# Tuning an antibody against a Paenibacillus DUF2508 protein

The target is a DUF2508 family protein from Paenibacillus: MKRLWHGAKKWGQWWNRKERERQEAIELDRLLLVQEIQKAHKEWVTAQLRFEYVMEKEQIDYAVFALEAAEKRFEMLLKQAKGMQITQAEVCAGRSMEGSS

The starting antibody Fv, with heavy (HC) and light (LC) chains each numbered sequentially: VH: EVQLLESGGGLVQPGGSLRLSCAASGFTFSKYTMSWVRQAPGKGLEWVSSINRNGVVTYYADSVKGRFTISRDNSKNTLYLQMNSLRAEDTAVYYCARILGWLGPGNDDKDVWGQGTTVTVSS VL: QAVLTQPASLSASPGASASLTCTLRSGISIDVQEIYWYQQKPGSPPQYLLRYEMDFFKQQGSGVPSRFSGSKDASANAGILLISGLQSEDEADYYCMIHHLLLYVFGGGTKLTVL

Structure prediction before any mutation:
Amino acid sequence: MKRLWHGAKKWGQWWNRKERERQEAIELDRLLLVQEIQKAHKEWVTAQLRFEYVMEKEQIDYAVFALEAAEKRFEMLLKQAKGMQITQAEVCAGRSMEGSS
Amino acid sequence: EVQLLESGGGLVQPGGSLRLSCAASGFTFSKYTMSWVRQAPGKGLEWVSSINRNGVVTYYADSVKGRFTISRDNSKNTLYLQMNSLRAEDTAVYYCARILGWLGPGNDDKDVWGQGTTVTVSS
Amino acid sequence: QAVLTQPASLSASPGASASLTCTLRSGISIDVQEIYWYQQKPGSPPQYLLRYEMDFFKQQGSGVPSRFSGSKDASANAGILLISGLQSEDEADYYCMIHHLLLYVFGGGTKLTVL
Repeated sequence: MKRLWHGAKKWGQWWNRKERERQEAIELDRLLLVQEIQKAHKEWVTAQLRFEYVMEKEQIDYAVFALEAAEKRFEMLLKQAKGMQITQAEVCAGRSMEGSS
Repeated sequence: EVQLLESGGGLVQPGGSLRLSCAASGFTFSKYTMSWVRQAPGKGLEWVSSINRNGVVTYYADSVKGRFTISRDNSKNTLYLQMNSLRAEDTAVYYCARILGWLGPGNDDKDVWGQGTTVTVSS
Repeated sequence: QAVLTQPASLSASPGASASLTCTLRSGISIDVQEIYWYQQKPGSPPQYLLRYEMDFFKQQGSGVPSRFSGSKDASANAGILLISGLQSEDEADYYCMIHHLLLYVFGGGTKLTVL
């Protein structure tokens, strides 16, 4: 009885450590995806702004393709976030610190 | 303060032409995309055309492509809309606007609309 | 097929809430759109109310009361303007707008009646 109880307690402590490590990996994956979404959003905004600075009509086609690609990448990453049950609040968490002093 | 003032509206017969002007003041006109938006009597808003800050990129609604030409003169802080081959369905109040589009996240600039100029296309 | 669809009219009582919808055509996902909202009273030009993309990228127009708020309903592919604590002065036409692929597109507008 005493040995079985100690063995069960030690196995339970091992399982709790493995569960914590799994949760930490999940949180890292979520953080990295949130960072990629924020980067993709900035790239999409940059592609939109490119049309304000188009100097020659020949650049318009490139700017349109770049904008479409940036939008699709952003959309793709948002779909990944939904699959990981990442909320809009989590995606937004670091953005309000832009321009904060 | 920040203002947009449209002029050049009036009564014209179908197939005729008009040129609208919009005088901008109180802001750096050359930093902004500018737009024309129209509203037919009793109807909703319809975007007509936009032009980027340097005039290189112009955009048009399908309903006006080939008939209307947007332009700007940044040295005069003035936006223009040349309207040719006018039709009865072009009858509307025409607004000059600085619409907040996708001009930078965190942009504190406000939408600016003029009071409008009326174009009536009728026999 | 209209790009943006709004109900033609909506009625609500003073003090209640009104939820105005702006539905995108299939093939354009609300998730990546920044939705702009405008109020227009008779005889006046439209006035900007707010824009909403996500909680971290939203903006209230100058002087617009906080009882006006934006959100999205992804399952309906729609932007939403919520007006809480309705006042008689909120009776107006309301337009949504997007800037998509170089084009500005307005919805058909909703006439809000406060009774």

Every structure and effect described here comes from a computed prediction of the interface, not from measurement.

## 1. LC S29R

Does LC S29R improve recognition of the target? No, predicted recognition worsens. A small CDR-L1 serine becomes a long, positively charged arginine. Neither antibody can be placed reliably on the target, so contacts cannot explain the decline. The starting design remains the parent sequence, the best so far and the basis for the next mutant.

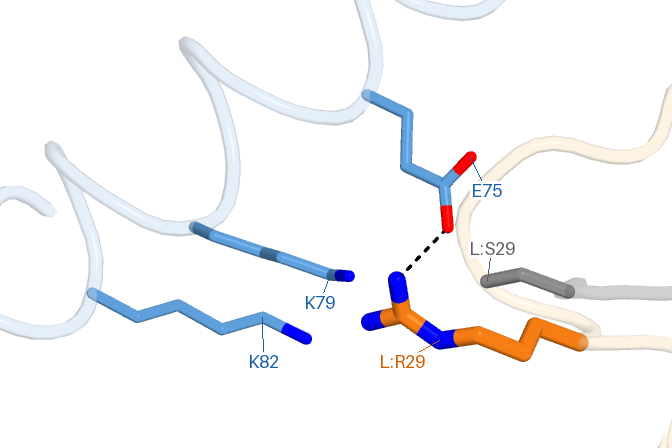
LC S29R near target E75, K79 and K82, with the old side chain in gray, the new one in orange and target residues in blue. Here and below, any dashes link polar atoms that lie close in one sampled model; only those that persist from model to model count as bonds in the text.

## 2. HC T33Y + LC F57L

Would you expect HC T33Y + LC F57L to destabilise the complex? Yes, it is likely destabilised. CDR-H1 gains a bulky aromatic ring while CDR-L2 loses one. The binding geometry is uncertain, and either substitution could be responsible.

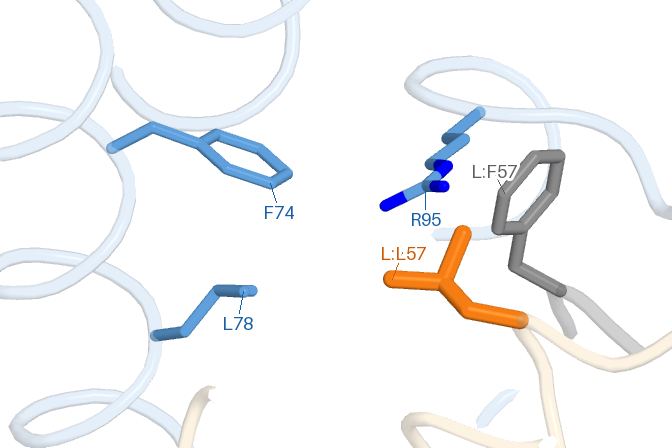
LC F57L near target F74, L78 and R95, with the old binder laid onto the new pose.

## 3. HC N54W

What does HC N54W do to affinity for the target? Nothing meaningful; predicted affinity holds steady. Replacing a polar CDR-H2 asparagine with tryptophan offers much more surface to bury, but no dependable binding mode emerges. The parent sequence stays.

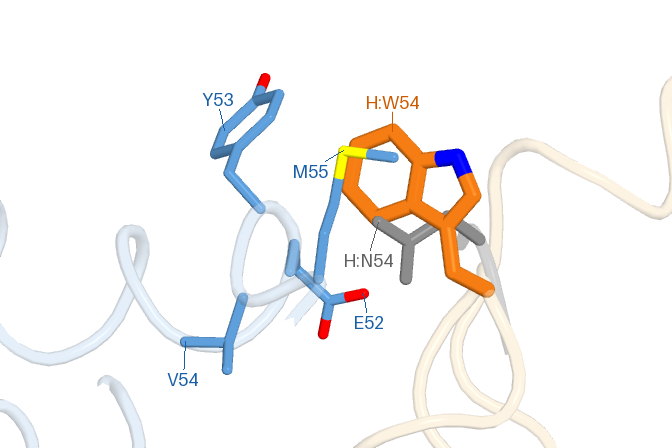
HC N54W beside target E52, Y53, V54 and M55.

## 4. LC S29T + LC L102I

Does the LC S29T + LC L102I mutant outperform the parent sequence at binding? No, they are predicted to perform alike. Both substitutions are conservative: threonine keeps the hydroxyl in CDR-L1, and isoleucine keeps the hydrophobic bulk in CDR-L3. The interface is still unresolved, and neither is kept.

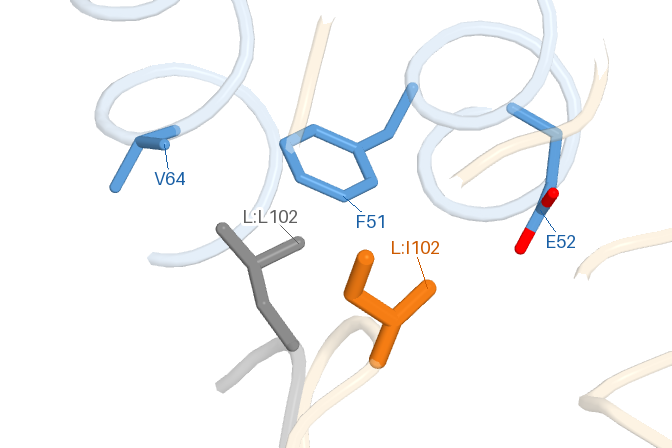
LC L102I with target F51, E52 and V64.

## 5. HC N52D + LC F56Y

How will HC N52D + LC F56Y affect complex formation? It is predicted to be disfavoured. CDR-H2 acquires a negative charge and a CDR-L2 ring gains a hydroxyl. Both groups can be costly to bury, though without a trustworthy pose that explanation is only a guess.

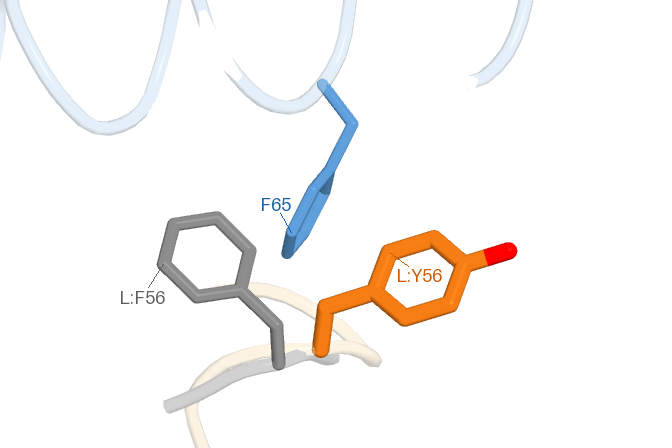
LC F56Y near target F65, with the old binder superimposed on the new pose.

## 6. HC Y59P + LC L102D

Does HC Y59P + LC L102D confer better recognition? No, modelled recognition worsens. Proline removes an aromatic ring from CDR-H2 and restricts its backbone, while aspartate puts a charge in place of a hydrophobic CDR-L3 side chain. Either could be disruptive, but there are no reliable contacts to consult.

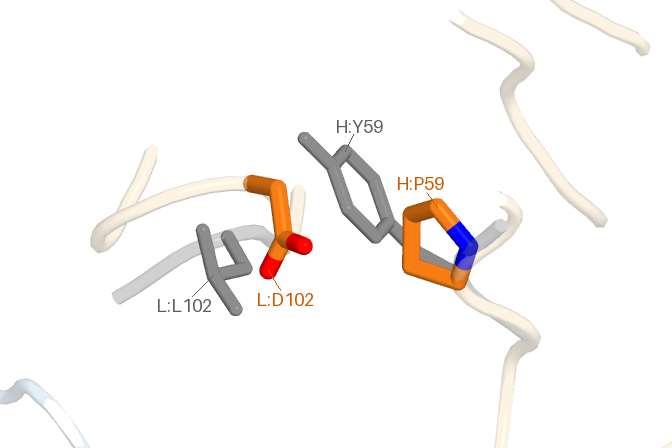
LC L102D and HC Y59P, with the old binder laid onto the new pose and no target residue close enough to draw.

## 7. LC D55E

Would you expect LC D55E to destabilise the complex? No, stability likely stays the same. This CDR-L2 side chain keeps its negative charge and grows by one methylene group. The extra reach does not settle where the antibody sits, and aspartate is retained.

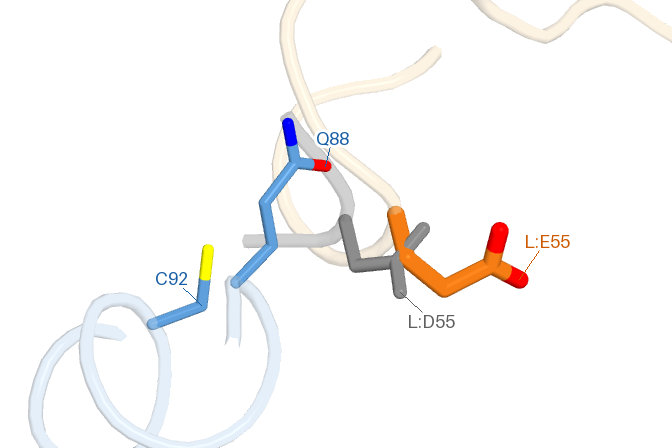
LC D55E alongside target Q88 and C92.

## 8. HC V57G

What does HC V57G do to affinity? Nothing appreciable, according to the prediction. Glycine removes a branched side chain from CDR-H2 and allows more backbone freedom. With the pose unsettled before and after, this says little about valine's value in a well-formed interface. The parent sequence is unchanged.

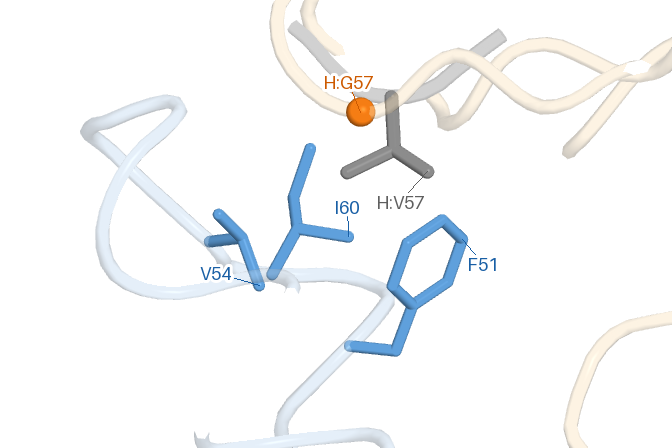
HC V57G with target F51, V54 and I60.

## 9. HC V56N

Does the HC V56N mutant bind better than the parent sequence? No, it is predicted to underperform. A hydrophobic CDR-H2 valine becomes a polar amide. Nonpolar surface may be useful here, but neither structure is certain enough to identify a partner.

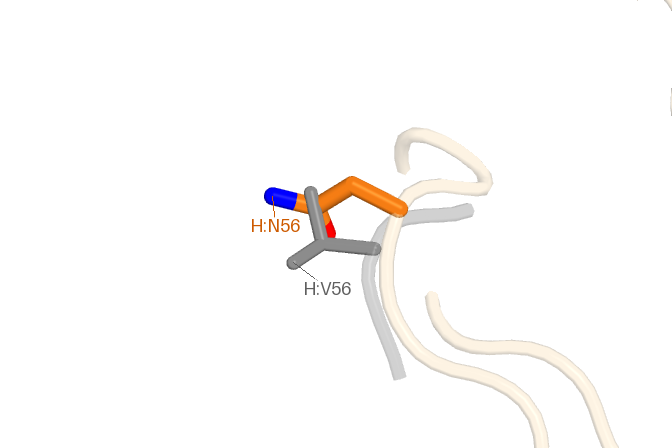
HC V56N, with the old binder overlaid on the new pose and no target residue within drawing distance.

## 10. HC R53D

What would you predict for complex formation with HC R53D? It is computed to be disfavoured. The substitution shortens a CDR-H2 side chain and reverses its charge. An acidic patch on the target might repel it, although the uncertain placement leaves that as speculation. The starting design is still the parent sequence.

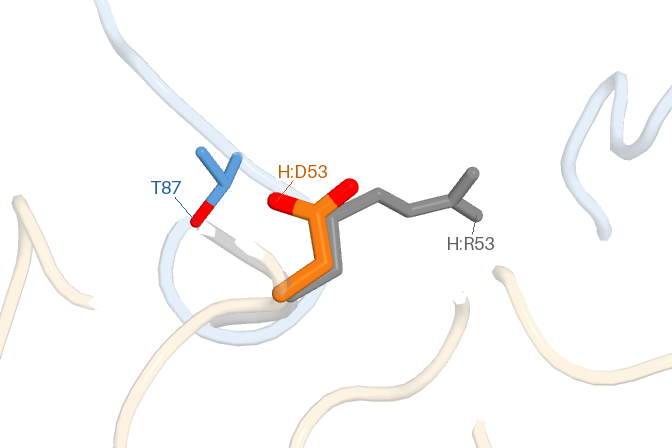
HC R53D near target T87, with the old binder laid onto the new pose.

## 11. LC L101R

Does LC L101R improve recognition of the target? Yes, predicted recognition improves. With leucine at this CDR-L3 position, the antibody has no well-defined place on the target. With arginine it finds one, and LC R101 forms a salt bridge with E68 on a target helix.

Leucine cannot pair with a carboxylate, so the new charge plausibly anchors the loop. Arginine does not help at LC position 29, which suggests that the location of the charge matters. This mutant becomes the parent sequence.

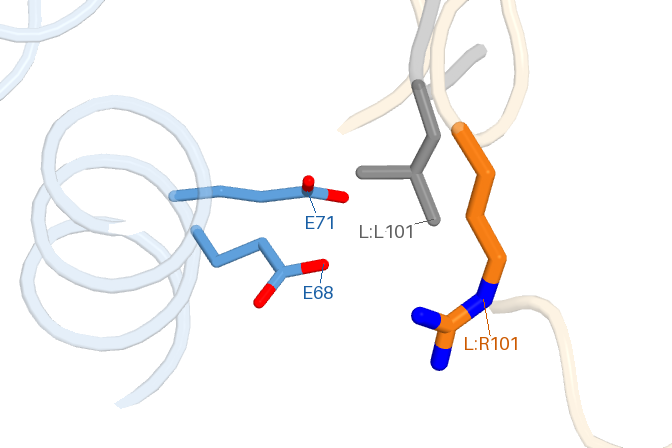
LC L101R with target E68 and E71.

## 12. LC V32N + LC F57T

Would you expect LC V32N + LC F57T to destabilise the complex? Yes, it is likely destabilised, and severely. In the parent sequence, LC V32 in CDR-L1 rests against target F74 and E75, while LC F57 in CDR-L2 lies against target H41 and V45. The mutant no longer settles into a credible pose.

Both substitutions replace hydrophobic packing groups with polar ones, and threonine is also much smaller than phenylalanine. Lost packing is a reasonable explanation, though the two effects cannot be separated. Both substitutions are discarded.

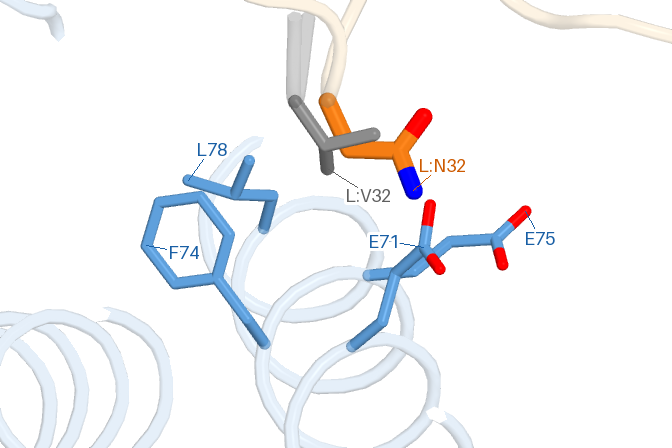
LC V32N among target E71, F74, E75 and L78.

## 13. HC R53W + LC H100R

What does HC R53W + LC H100R do to affinity? It raises predicted affinity by a large margin. In CDR-H2, HC R53 contacts target E52 and Y53, making a salt bridge with the glutamate. Tryptophan gives up that bridge, nestles against target Y53 and M55, and hydrogen bonds to the backbone of target V54. In CDR-L3, LC H100 has no consistent partner, whereas arginine forms a salt bridge with target E71.

Neighbouring contacts shift too. HC N52 moves its hydrogen bond from the backbone of target F51 to that of E52, HC N54 gains one to the backbone of target M55, and the HC K31 backbone gains one to target Y53. Packing is lost between HC V56 and target M55, and between HC V57 and target V54.

Tryptophan's broad ring and NH donor appear to suit the spot where the target helix runs into a loop. Arginine, longer and more reliably charged than histidine, seems to extend the charge pairing begun at target E68. Neither substitution is tested alone, so the credit belongs to the pair, and both enter the parent sequence.

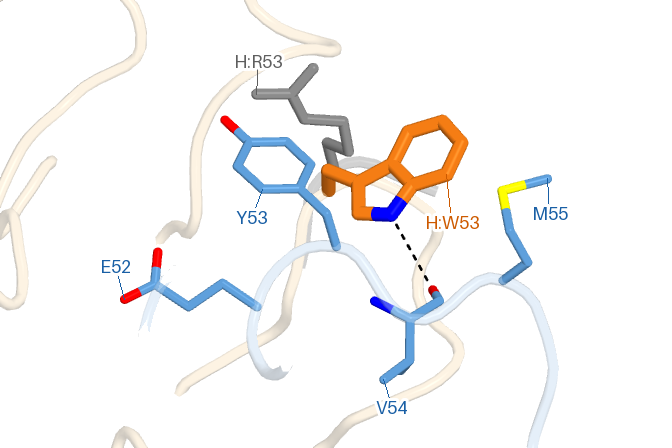
HC R53W beside target E52, Y53, V54 and M55.

## 14. HC G104D

Does the HC G104D mutant outperform the parent sequence? No, their predicted binding is alike. The CDR-H3 glycine makes no persistent contact, while aspartate touches target L49. Leucine offers a carboxylate neither an opposite charge nor a side-chain hydrogen bond, which may be why the contact adds little. Glycine stays.

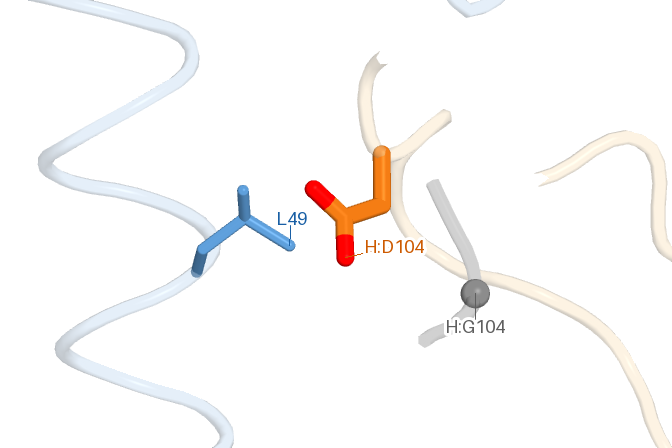
HC G104D near target L49, with the old binder superimposed on the new pose.

## 15. HC V57I

How will HC V57I affect complex formation? It is predicted to leave it unaffected. This CDR-H2 valine already sits against target F51 and I60; isoleucine keeps those partners and also reaches target V54. Together with the neutral glycine mutant in the earlier background, this suggests some tolerance for size here. Valine is retained.

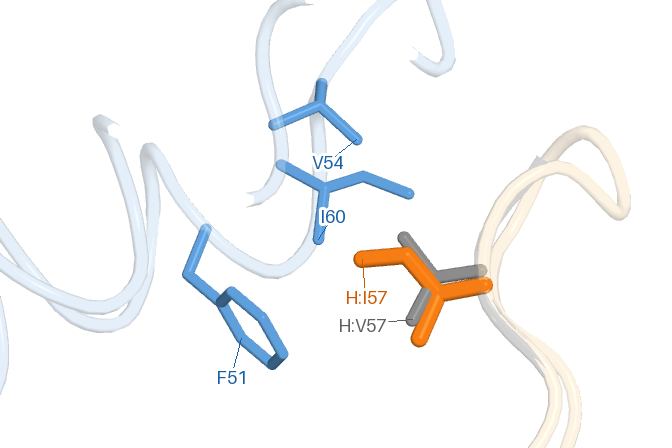
HC V57I with target F51, V54 and I60.

## 16. HC K31T

Does HC K31T confer improved recognition? No; predicted recognition is unaffected. This CDR-H1 residue hydrogen bonds to target Y53 through its backbone, and threonine does the same, probably explaining the tolerance. Elsewhere, LC F56 gains a backbone-to-backbone hydrogen bond with target E98 and LC K58 meets target M97, without evident benefit. The substitution is not carried forward.

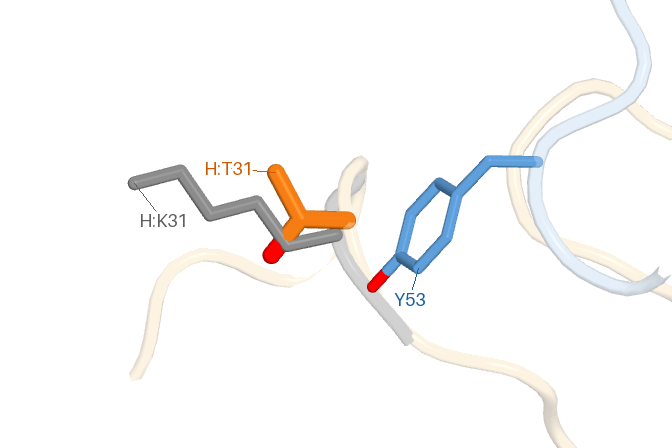
HC K31T next to target Y53.

## 17. HC P105G + LC L102V

Would you expect HC P105G + LC L102V to destabilise the complex? Yes, it is likely destabilised. In CDR-L3, LC L102 touches target F51 and E52, but the shorter valine reaches only F51. Neither proline nor glycine at HC position 105 engages the target consistently, though glycine could loosen CDR-H3.

New packing appears between HC V57 and target V54, HC L103 and target L49, and LC M54 and target F74, yet it does not compensate. Lost reach, added flexibility or both may be responsible. The parent sequence stands.

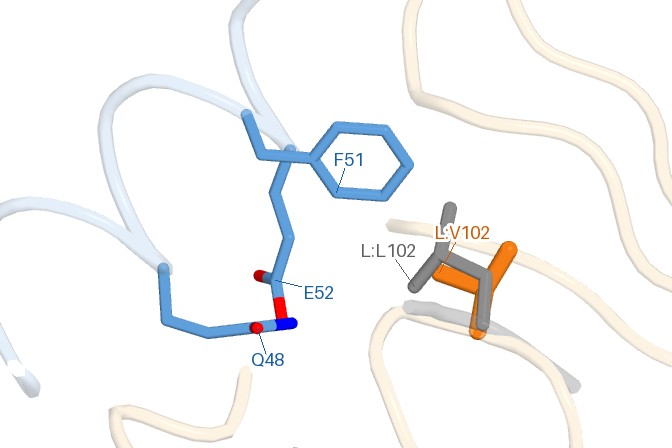
LC L102V with target Q48, F51 and E52.

## The resulting design

The best design overall carries HC R53W + LC H100R + LC L101R. It is predicted to bind far better than the starting antibody, with moderate confidence in the modelled interface.

Its sequence is: VH: EVQLLESGGGLVQPGGSLRLSCAASGFTFSKYTMSWVRQAPGKGLEWVSSINWNGVVTYYADSVKGRFTISRDNSKNTLYLQMNSLRAEDTAVYYCARILGWLGPGNDDKDVWGQGTTVTVSS VL: QAVLTQPASLSASPGASASLTCTLRSGISIDVQEIYWYQQKPGSPPQYLLRYEMDFFKQQGSGVPSRFSGSKDASANAGILLISGLQSEDEADYYCMIHRRLLYVFGGGTKLTVL

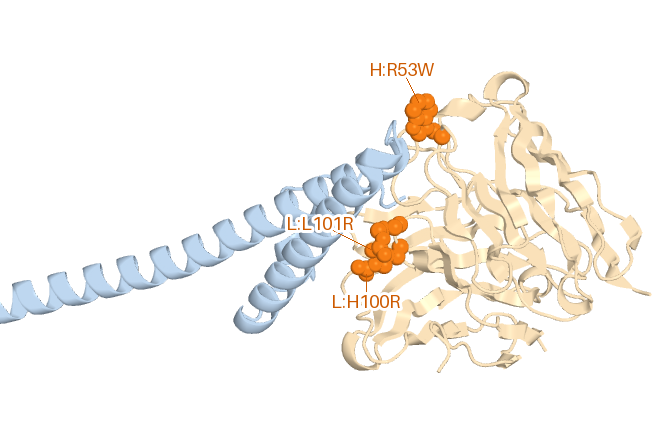
The whole final complex, with the target in pale blue, the binder in pale orange and the side chains that differ from the start as orange spheres.

## What this target wants from a binder

The predictions favour long, positive side chains in CDR-L3, facing the target's helical glutamates. LC R101 has the clearest support, since it helps on its own. In the final model it pairs with target E68 and lies along target F51, V64 and L67. Beside it, LC R100 pairs with target E71.

In CDR-H2, they favour aromatic packing and backbone hydrogen bonds along target E52 to M55, supplied by HC W53 and the flanking HC N52 and N54. The evidence for HC W53 is shared with LC R100. Nearby, HC V56, V57 and Y59 provide nonpolar surface around target F51 and I60.

Hydrophobic and aromatic residues carry much of the rest: LC V32 against target W44, F74 and E75, LC F57 against target H41 and V45, and LC L102 against target F51 and E52. The model also places HC W102 against target H41, W44, V45 and Q48 and pairs LC D31 with target K82, though neither binder position is tested.

The predictions argue against aspartate at HC 53, asparagine at HC 56 and arginine at LC 29, albeit from uncertain poses. Paired substitutions also caution against loosening CDR-H3 while shortening LC L102 and, most strongly, against making LC V32 and LC F57 polar together.